The binder covers a largely helical surface of the nucleoid-associated protein JN11_02928 from Bacteroidota, formed by a stretch near the N-terminus and another that runs into a glycine-rich tail. The binder is a 120-residue nanobody, numbered sequentially along its chain, as is the target. All structures and effects here come from computation, and none from experiment.

Target sequence: MFDKLMEAQQKAGEVKNRLDAITVTGTAEGGKITVTANGNKVVQSVTIEDAFFKDADKEELEELLAIAINKAMEQADNVSQSEMAAMTKEMFGGMGGLF

Starting nanobody: QVKLQQSGGGLVQPGGSLRLSCAASESISKFFVMGWYRQAPGNQRELVATILSDGEINYADSVKGRFTISRDNAKNTVYLQMNNLEPGDTAVYYCNLKELKSDWTVSEYWGQGTQVTVSS

Modelled complex:
């Protein structure tokens, strides 16, 4: 009985660690702006193509950065939801059999 | 702190029916597991039925076909319909809801328990 909550907590920690190690990307302007983040929504890098950076105005760049960031965050959410659903099924679903 | 208020239960004859309710003080859409457990005197608490956030439902073999778990998200309530009750169903029934918080803490919440007694 008591071990079920501790098992859930341990599995949640494992999910967190897996999400820390997963890299997702968001792009804008055909990949001229690329944001990378991990599955826990920590931004790891922002890359702007040199030629585009020289030609873009400030407002255009700001808008495209927001787009790339939001896409990376959406991908992080998708991976996080998938990992948490898998954990839930493993622990409490018919295939997992953990009670 | 999420608060769970149980209702229903009581004394019934074999073959009778009861409906247990578990009302949460917050939206139940945030819980990834919702379930019912029972504990008879001298026994460990055992899982009776679960419903997962995606709608998957599982039953213990001893109650399959007789019990139905359900939820009403608008009322923030989880139910256990118990039909064709047997003396072996006599126990204190507890609802349990689990959430995964943003800090990666798994929290669980228990209802206060409700006695179900099946006796001739």
């Amino acid at each position: 009985m008591f071990d079920k909550l501790m098992e859930a907590q341990q599995k949640a920690g494992e999910v967190k660690n897996r999400l820390d190690a997963i890299t997702v990307t968001g792009t804008a302007e055909g990949g001229k702006i690329t944001v990378t983040a991990n599955g826990n929504k920590v931004v790891q890098s922002v890359t702007i193509e040199d030629a585009f950076f020289k030609d873009a105005d400030k407002e255009e760049l700001e808008e495209l950065l927001a787009i790339a960031i939001n896409k990376a965050m959406e991908q992080a959410d998708n991976v996080s939801q998938s990992e948490m659903a898998a954990m839930t099924k493993e622990m409490f679903g018919g295939m997992g059999g953990l009670f | 702190q999420v608060k769970l208020q149980q209702s229903g239960g009581g004394l019934v004859q074999p073959g009778g029916s009861l409906r247990l309710s578990c009302a949460a003080s917050e939206s139940i859409s945030k819980f990834f597991v919702m379930g019912w457990y029972r504990q008879a005197p001298g026994n460990q608490r055992e899982l009776v039925a679960t419903i997962l956030s995606d709608g998957e439902i599982n039953y213990a073999d001893s109650v399959k076909g007789r019990f139905t778990i359900s939820r009403d998200n608008a009322k923030n309530t989880v139910y256990l319909q118990m039909n064709n009750l047997e003396p072996g169903d006599t126990a204190v029934y507890y609802c349990n809801l689990k959430e995964l918080k943003s800090d990666w803490t798994v929290s669980e919440y228990w209802g206060q328990g409700t006695q179900v007694t099946v006796s001739s």

Every edit is in the binder. Each trial is compared with the template, the best design so far, which is initially the starting nanobody.

## Trial 1

Val33→Leu/Val106→Leu leaves predicted binding unchanged, and the template stays. The pose shifts, but Leu33 in CDR1 still rests on the target's Phe92, and Leu106 in CDR3 on its Leu5, Ala8 and Gln9. The extra carbons find no new partners.

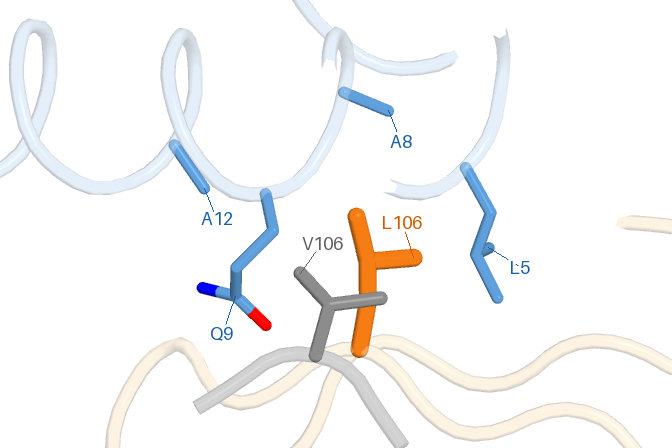
Val106→Leu beside the target's Leu5, Ala8 and Gln9, with the old side chain gray, the new one orange and target residues blue. Here and below, any dashes link polar atoms that lie close in one sampled model; a bond that most other predictions lack is treated as absent in the text.

## Trial 2

Phe32→Glu/Leu52→Ile is predicted to destabilize the complex greatly and is dropped. Phe32 lies against the target's Met87, Thr88 and Phe92, whereas Glu32 loses Met87 and hydrogen-bonds to Thr88. Ile52 in CDR2 keeps leucine's contacts and adds the target's Lys89. Placing a charge on a nonpolar patch is the likelier cost, though the edits are not separated.

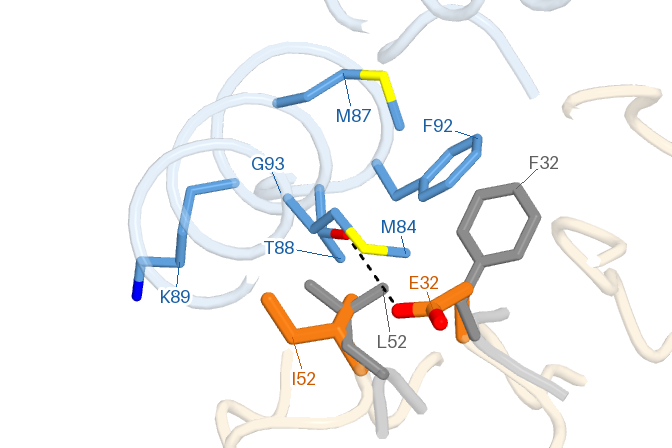
Phe32→Glu and Leu52→Ile near the target's Met87, Thr88, Lys89 and Phe92.

## Trial 3

With Leu52→Thr/Trp104→Gln, predicted binding is sharply reduced, and the pair is discarded. In the template, Leu52 touches the target's Thr88 and Phe92, and Trp104 covers its Ala12, Val15, Lys16 and Leu19. The variant cannot be placed reliably, perhaps because two hydrophobic anchors become smaller and polar at once.

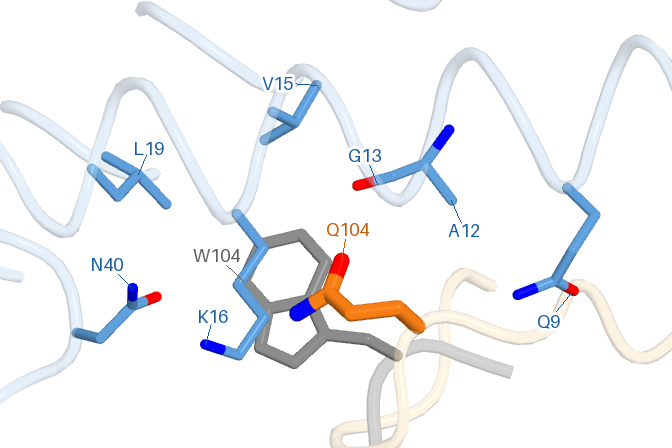
Trp104→Gln with the target's Ala12, Val15, Lys16 and Leu19.

## Trial 4

Phe31→Tyr/Gly35→Tyr is computed to be favorable and becomes the template. Neither original CDR1 residue makes a lasting contact. In a shifted pose, Tyr31 lies along the target's Gln81, Met84, Ala85 and Thr88 and hydrogen-bonds to the Gln81 backbone, while Tyr35 bonds to the backbone of its Phe92. Tyrosine offers both a packing face and a hydroxyl, and these gains apparently outweigh the binder's Phe32 leaving Thr88 and Phe92.

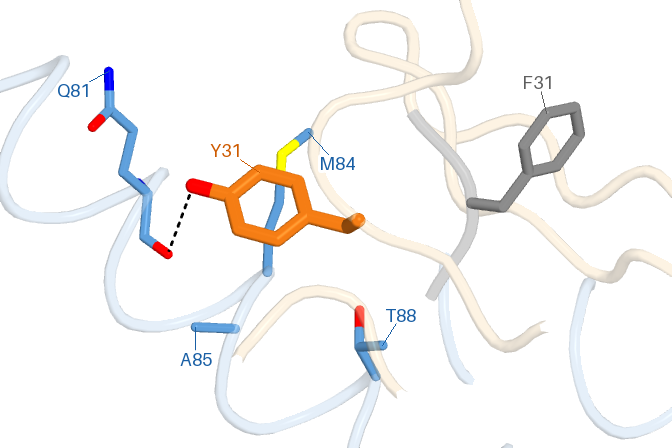
Phe31→Tyr by the target's Gln81, Met84, Ala85 and Thr88, with the old binder laid onto the new pose.

## Trial 5

Leu52→Phe/Leu100→Val reduces predicted binding, so the template stands. Phe52 adds the target's Phe92 to leucine's contacts with Lys89 and Gly93. In CDR3, Val100 keeps the target's Met87 but trades Met84 for Phe92. The contacts do not clearly explain the decline.

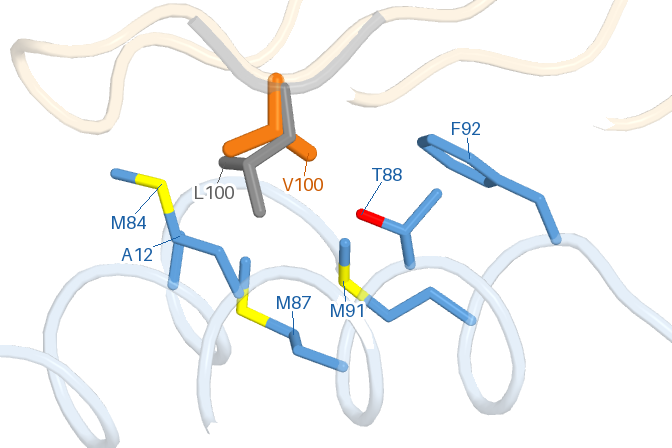
Leu100→Val among the target's Met84, Met87 and Phe92.

## Trial 6

For Tyr31→His/Tyr35→Trp, predicted binding is essentially unchanged, and neither edit is kept. His31 retains the target's Met84, Ala85 and Thr88 and hydrogen-bonds to Gln81. Trp35 gives up the bond to the target's Phe92 backbone and settles against Gly97. Other rings seem able to stand in for these tyrosines, at least together.

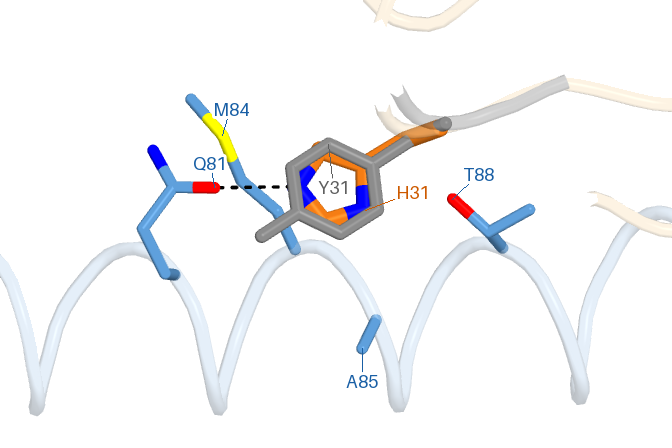
Tyr31→His beside the target's Gln81, Met84, Ala85 and Thr88.

## Trial 7

Tyr31→His/Leu100→Phe is computed to be unfavorable and is set aside. His31 again bonds to the target's Gln81 but now misses Thr88. Phe100 adds the target's Ala8, Ala12, Thr88 and Phe92 to leucine's Met84 and Met87. Since His31 is tolerated in trial 6, crowding by Phe100 is a plausible cause: more contacts need not mean a better fit.

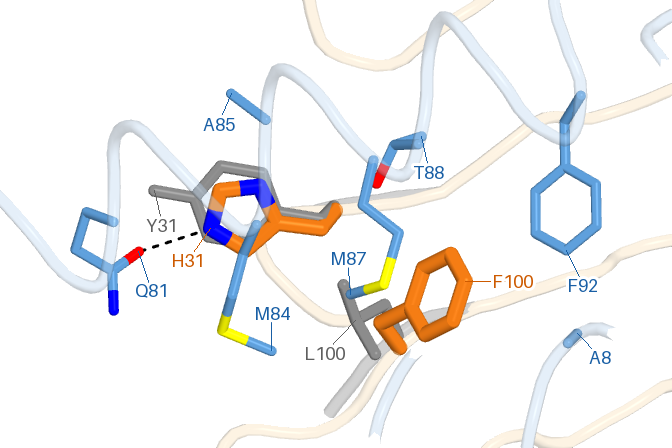
Tyr31→His and Leu100→Phe with the target's Ala8, Gln81, Met84, Met87, Thr88 and Phe92.

## Trial 8

Lys98→Ile/Trp104→Tyr is predicted to stabilize the complex and forms the new template. Ile98 in CDR3 keeps the target's Phe92 and Leu98, losing Phe99 and a backbone hydrogen bond but removing a charge from nonpolar surroundings. Tyr104 releases the target's Ala12 and Val15, holds Lys16, Leu19 and Met84, and gains a hydrogen bond to Asn40. Either edit could supply the benefit, which comes even though the binder's Tyr31 leaves Gln81.

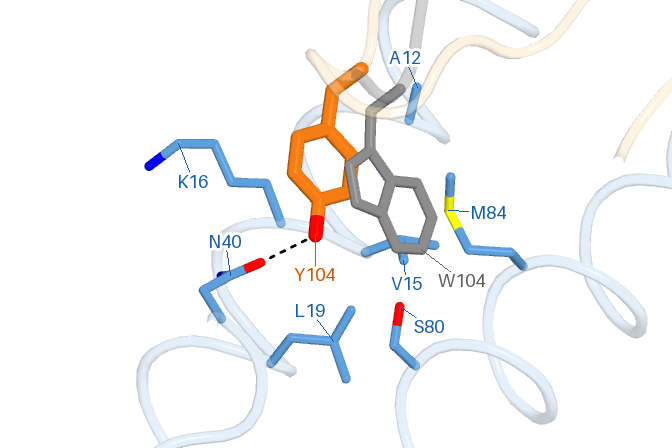
Trp104→Tyr among the target's Lys16, Leu19, Asn40 and Met84.

## Trial 9

Predicted binding is reduced by Tyr35→Gly/Tyr104→Phe, and both tyrosines stay. Gly35 loses the bond to the target's Phe92 backbone and the contact with Gly97. Phe104 packs much as tyrosine does but has no hydroxyl for the target's Asn40. Both losses may contribute.

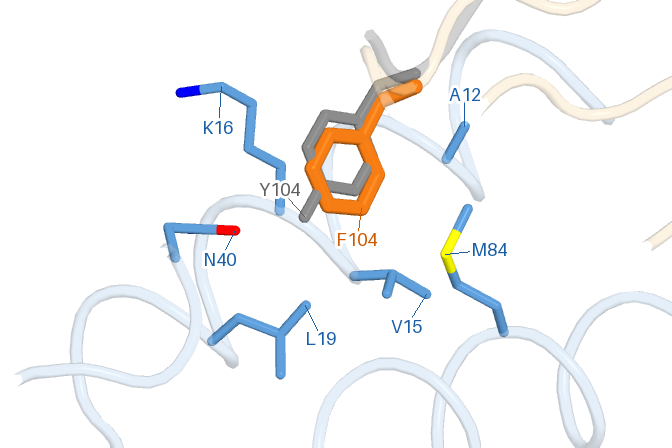
Tyr104→Phe near the target's Lys16, Leu19, Asn40 and Met84.

## Trial 10

Tyr59→Phe/Ile98→Val has no clear effect on predicted binding and is not adopted. Either ring at CDR2 position 59 only grazes the target's Met95. Val98 loses the target's Leu98 but keeps Phe92, so a smaller aliphatic side chain appears sufficient.

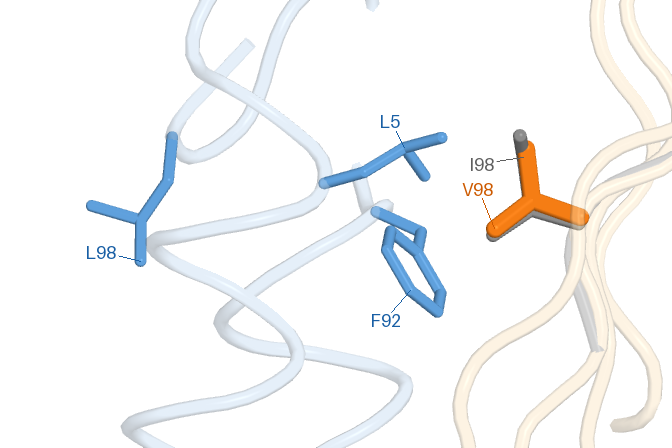
Ile98→Val beside the target's Phe92 and Leu98.

## Trial 11

With Ile98→Val/Glu108→Ser, predicted binding is improved, and both edits enter the template. Val98 keeps the target's Phe92 and exchanges Leu98 for Phe99. Ser108 in CDR3 touches the target's Leu5 and Phe99, as glutamate does, and adds a hydrogen bond to the Phe99 backbone. Val98 brings no gain in trial 10, which points toward serine, a small uncharged donor beside two hydrophobic residues, although the edits may cooperate.

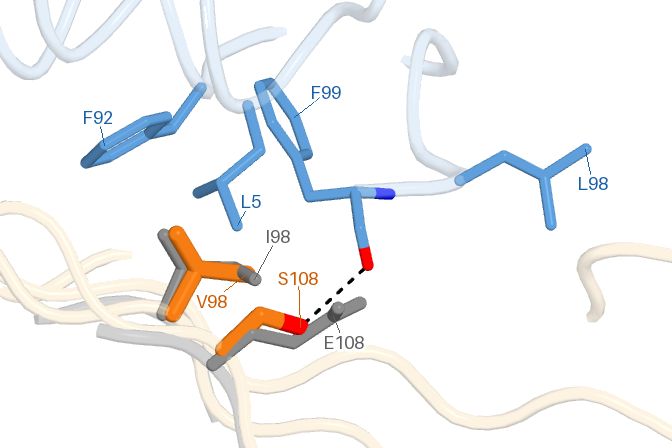
Ile98→Val and Glu108→Ser with the target's Leu5, Phe92, Leu98 and Phe99.

## Trial 12

Val33→Tyr/Asp54→Ala is computed to be highly unfavorable and is rejected. Tyr33 keeps the target's Phe92 and bonds to the Gly93 backbone, while Ala54 in CDR2 loses aspartate's salt bridge to its Lys89. The binder's Glu56 also loses its bridge, and its Leu52 leaves Lys89 and Gly93. The bulky ring may displace CDR2, compounding the loss of charge.

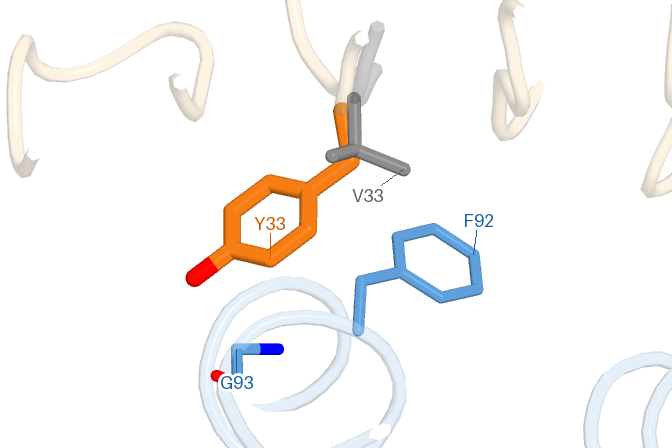
Val33→Tyr next to the target's Phe92 and Gly93.

## Trial 13

Tyr31→Phe/Tyr104→Phe greatly reduces predicted binding, and the template is retained. Only two hydroxyls are removed, yet Phe31 comes away from the target's Met84, Ala85 and Thr88, and Phe104 loses its Asn40. Tyr31 has no steady hydrogen bond in this template, so why phenylalanine disengages is unclear.

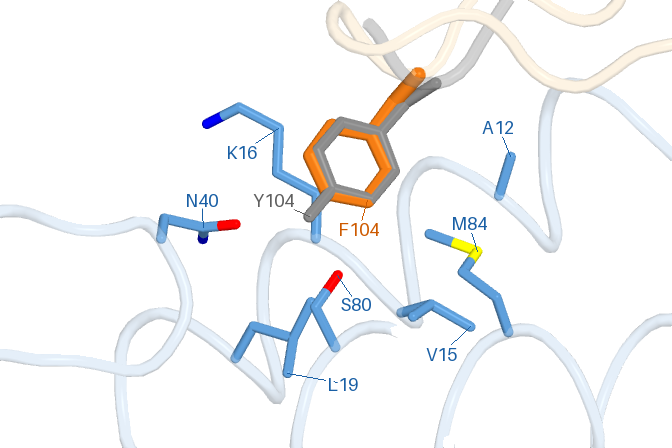
Tyr104→Phe with the target's Lys16, Leu19, Asn40 and Met84.

## Trial 14

Glu56→Asp/Ser107→Ala leaves predicted binding about level and is not carried forward. Asp56 preserves the salt bridge to the target's Lys89 but loses the packing there and a bond to the Gly94 backbone. Charge may matter more than length here. CDR3 position 107 stays out of contact.

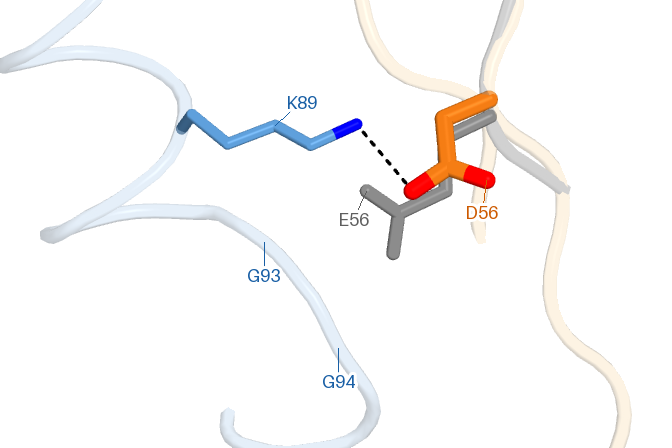
Glu56→Asp near the target's Lys89 and Gly94.

## Trial 15

Asp54→Thr/Lys101→Arg is computed to be neutral, so the template remains. Thr54 trades the salt bridge to the target's Lys89 for contact with Thr88, and either residue at CDR3 position 101 merely brushes its Met84. The Asp54 bridge thus looks dispensable while the binder's Glu56 still pairs with Lys89.

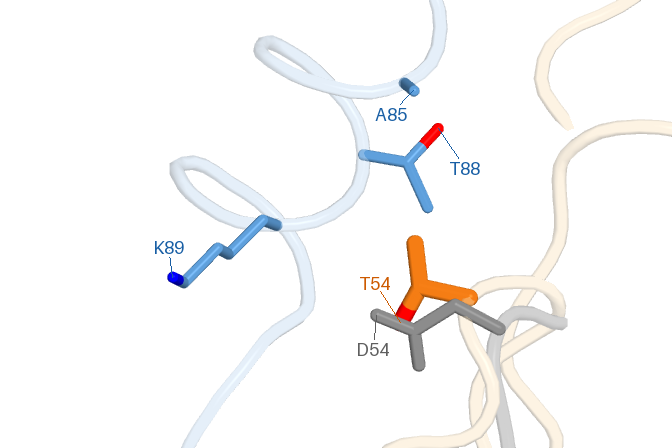
Asp54→Thr beside the target's Thr88 and Lys89.

## Trial 16

Tyr31→Leu/Leu52→Ala is predicted to destabilize the complex and is dropped. Leu31 keeps tyrosine's contacts with the target's Met84, Ala85 and Thr88. Ala52 no longer reaches its Lys89, Phe92 or Gly93, making that gap the more probable cause.

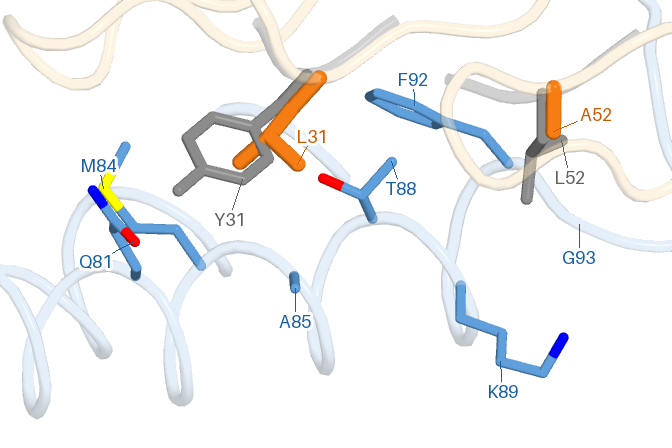
Tyr31→Leu and Leu52→Ala along the target's Met84, Ala85, Thr88, Lys89, Phe92 and Gly93.

## Trial 17

For Tyr31→Ala/Thr50→His, predicted binding is much reduced, and neither edit is kept. Ala31 loses the target's Met84, Ala85 and Thr88. Thr50 in CDR2 skims the target's Gly94 and Met95, and His50 extends that faint contact to Phe92 and Gly93. The binder's Tyr35 and Glu56 lose their bonds to the target backbone, suggesting that histidine disturbs its neighbors.

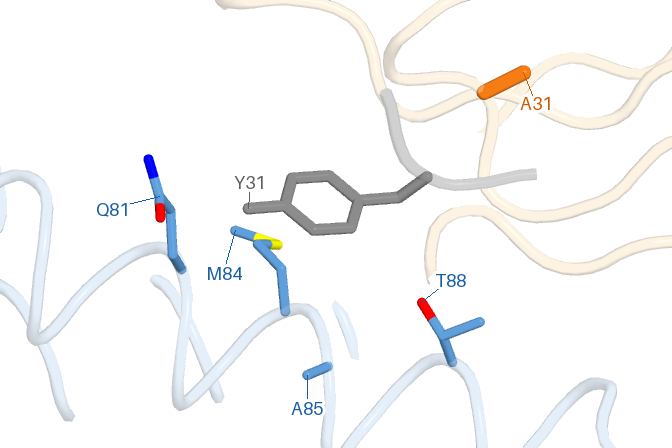
Tyr31→Ala opposite the target's Met84, Ala85 and Thr88.

## Trial 18

Tyr35→Ile/Asp54→Glu is computed to be unfavorable and is discarded. Tyr35 bonds to the target's Phe92 backbone and lies against Gly97 and Phe99, whereas Ile35 hardly reaches Phe99. Glu54 keeps the charge but loses the bridge to the target's Lys89. As that bridge is expendable in trial 15, the missing ring probably matters more.

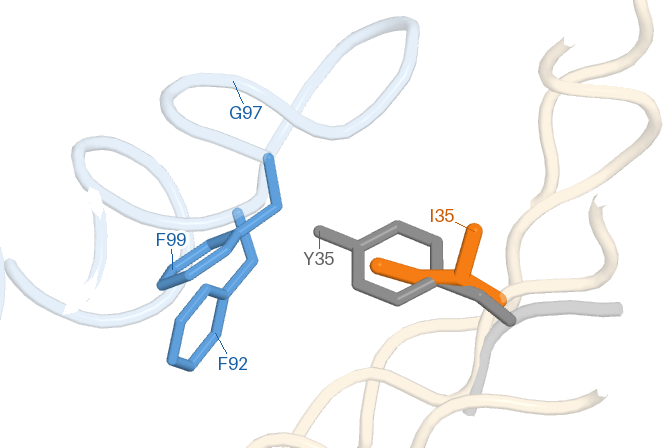
Tyr35→Ile with the target's Phe92, Gly97 and Phe99.

## Trial 19

With Lys30→Asn/Ser53→Tyr, predicted binding is unchanged, and the template stays. Asn30 in CDR1 loses a marginal contact with the target's Gln81. Tyr53 in CDR2 lies on the target's Ala85 and Thr88, where serine only grazes Thr88, but the added contact brings no evident net gain.

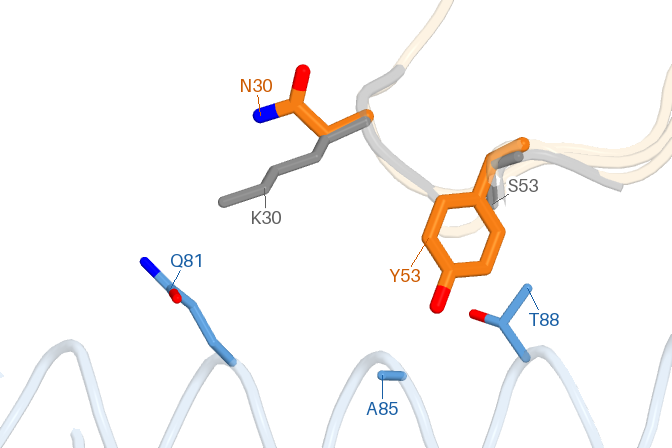
Lys30→Asn and Ser53→Tyr near the target's Gln81, Ala85 and Thr88.

## What the target wants

The best design is the template from trial 11, which differs from the start by Phe31→Tyr/Gly35→Tyr/Lys98→Val/Trp104→Tyr/Glu108→Ser. Its predicted binding is greatly improved, and its interface is modelled with confidence.

Final nanobody: QVKLQQSGGGLVQPGGSLRLSCAASESISKYFVMYWYRQAPGNQRELVATILSDGEINYADSVKGRFTISRDNAKNTVYLQMNNLEPGDTAVYYCNLVELKSDYTVSSYWGQGTQVTVSS

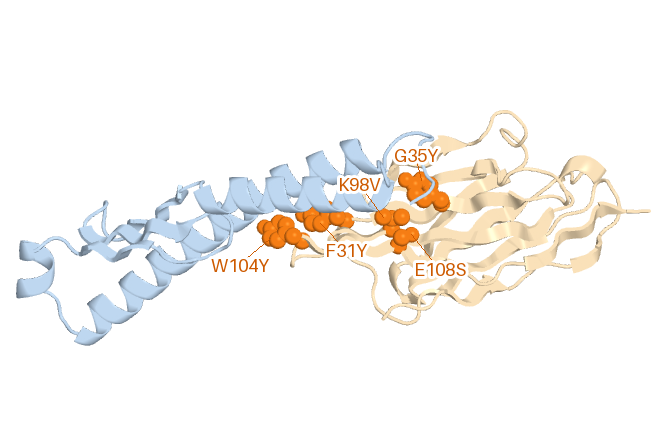
The whole final complex, with the target pale blue, the binder pale orange and side chains that differ from the start as orange spheres.

The predictions favor aliphatic side chains of moderate size around the target's Phe92, Met84 and Met87, supplied by the binder's Val33, Leu52, Val98 and Leu100. Its Val106 covers the target's Leu5, Ala8 and Gln9, where leucine also appears to fit.

They also favor three tyrosines on the binder. Tyr31 covers the target's Met84, Ala85 and Thr88, Tyr35 reaches the tail, and Tyr104 combines packing on Lys16 and Leu19 with a bond to Asn40. Histidine at 31 with tryptophan at 35 is a tolerated alternative. A small polar residue at binder position 108 suits the target's Phe99 backbone, and an acid at 56 pairs with its Lys89.

Since edits come in pairs, the warnings are inferences. The predictions disfavor charge at binder position 32, a bulky ring at 33, 50 or 100, and loss of the ring at 35. They also argue against replacing Leu52, putting phenylalanine or alanine at 31, and putting phenylalanine or glutamine at 104.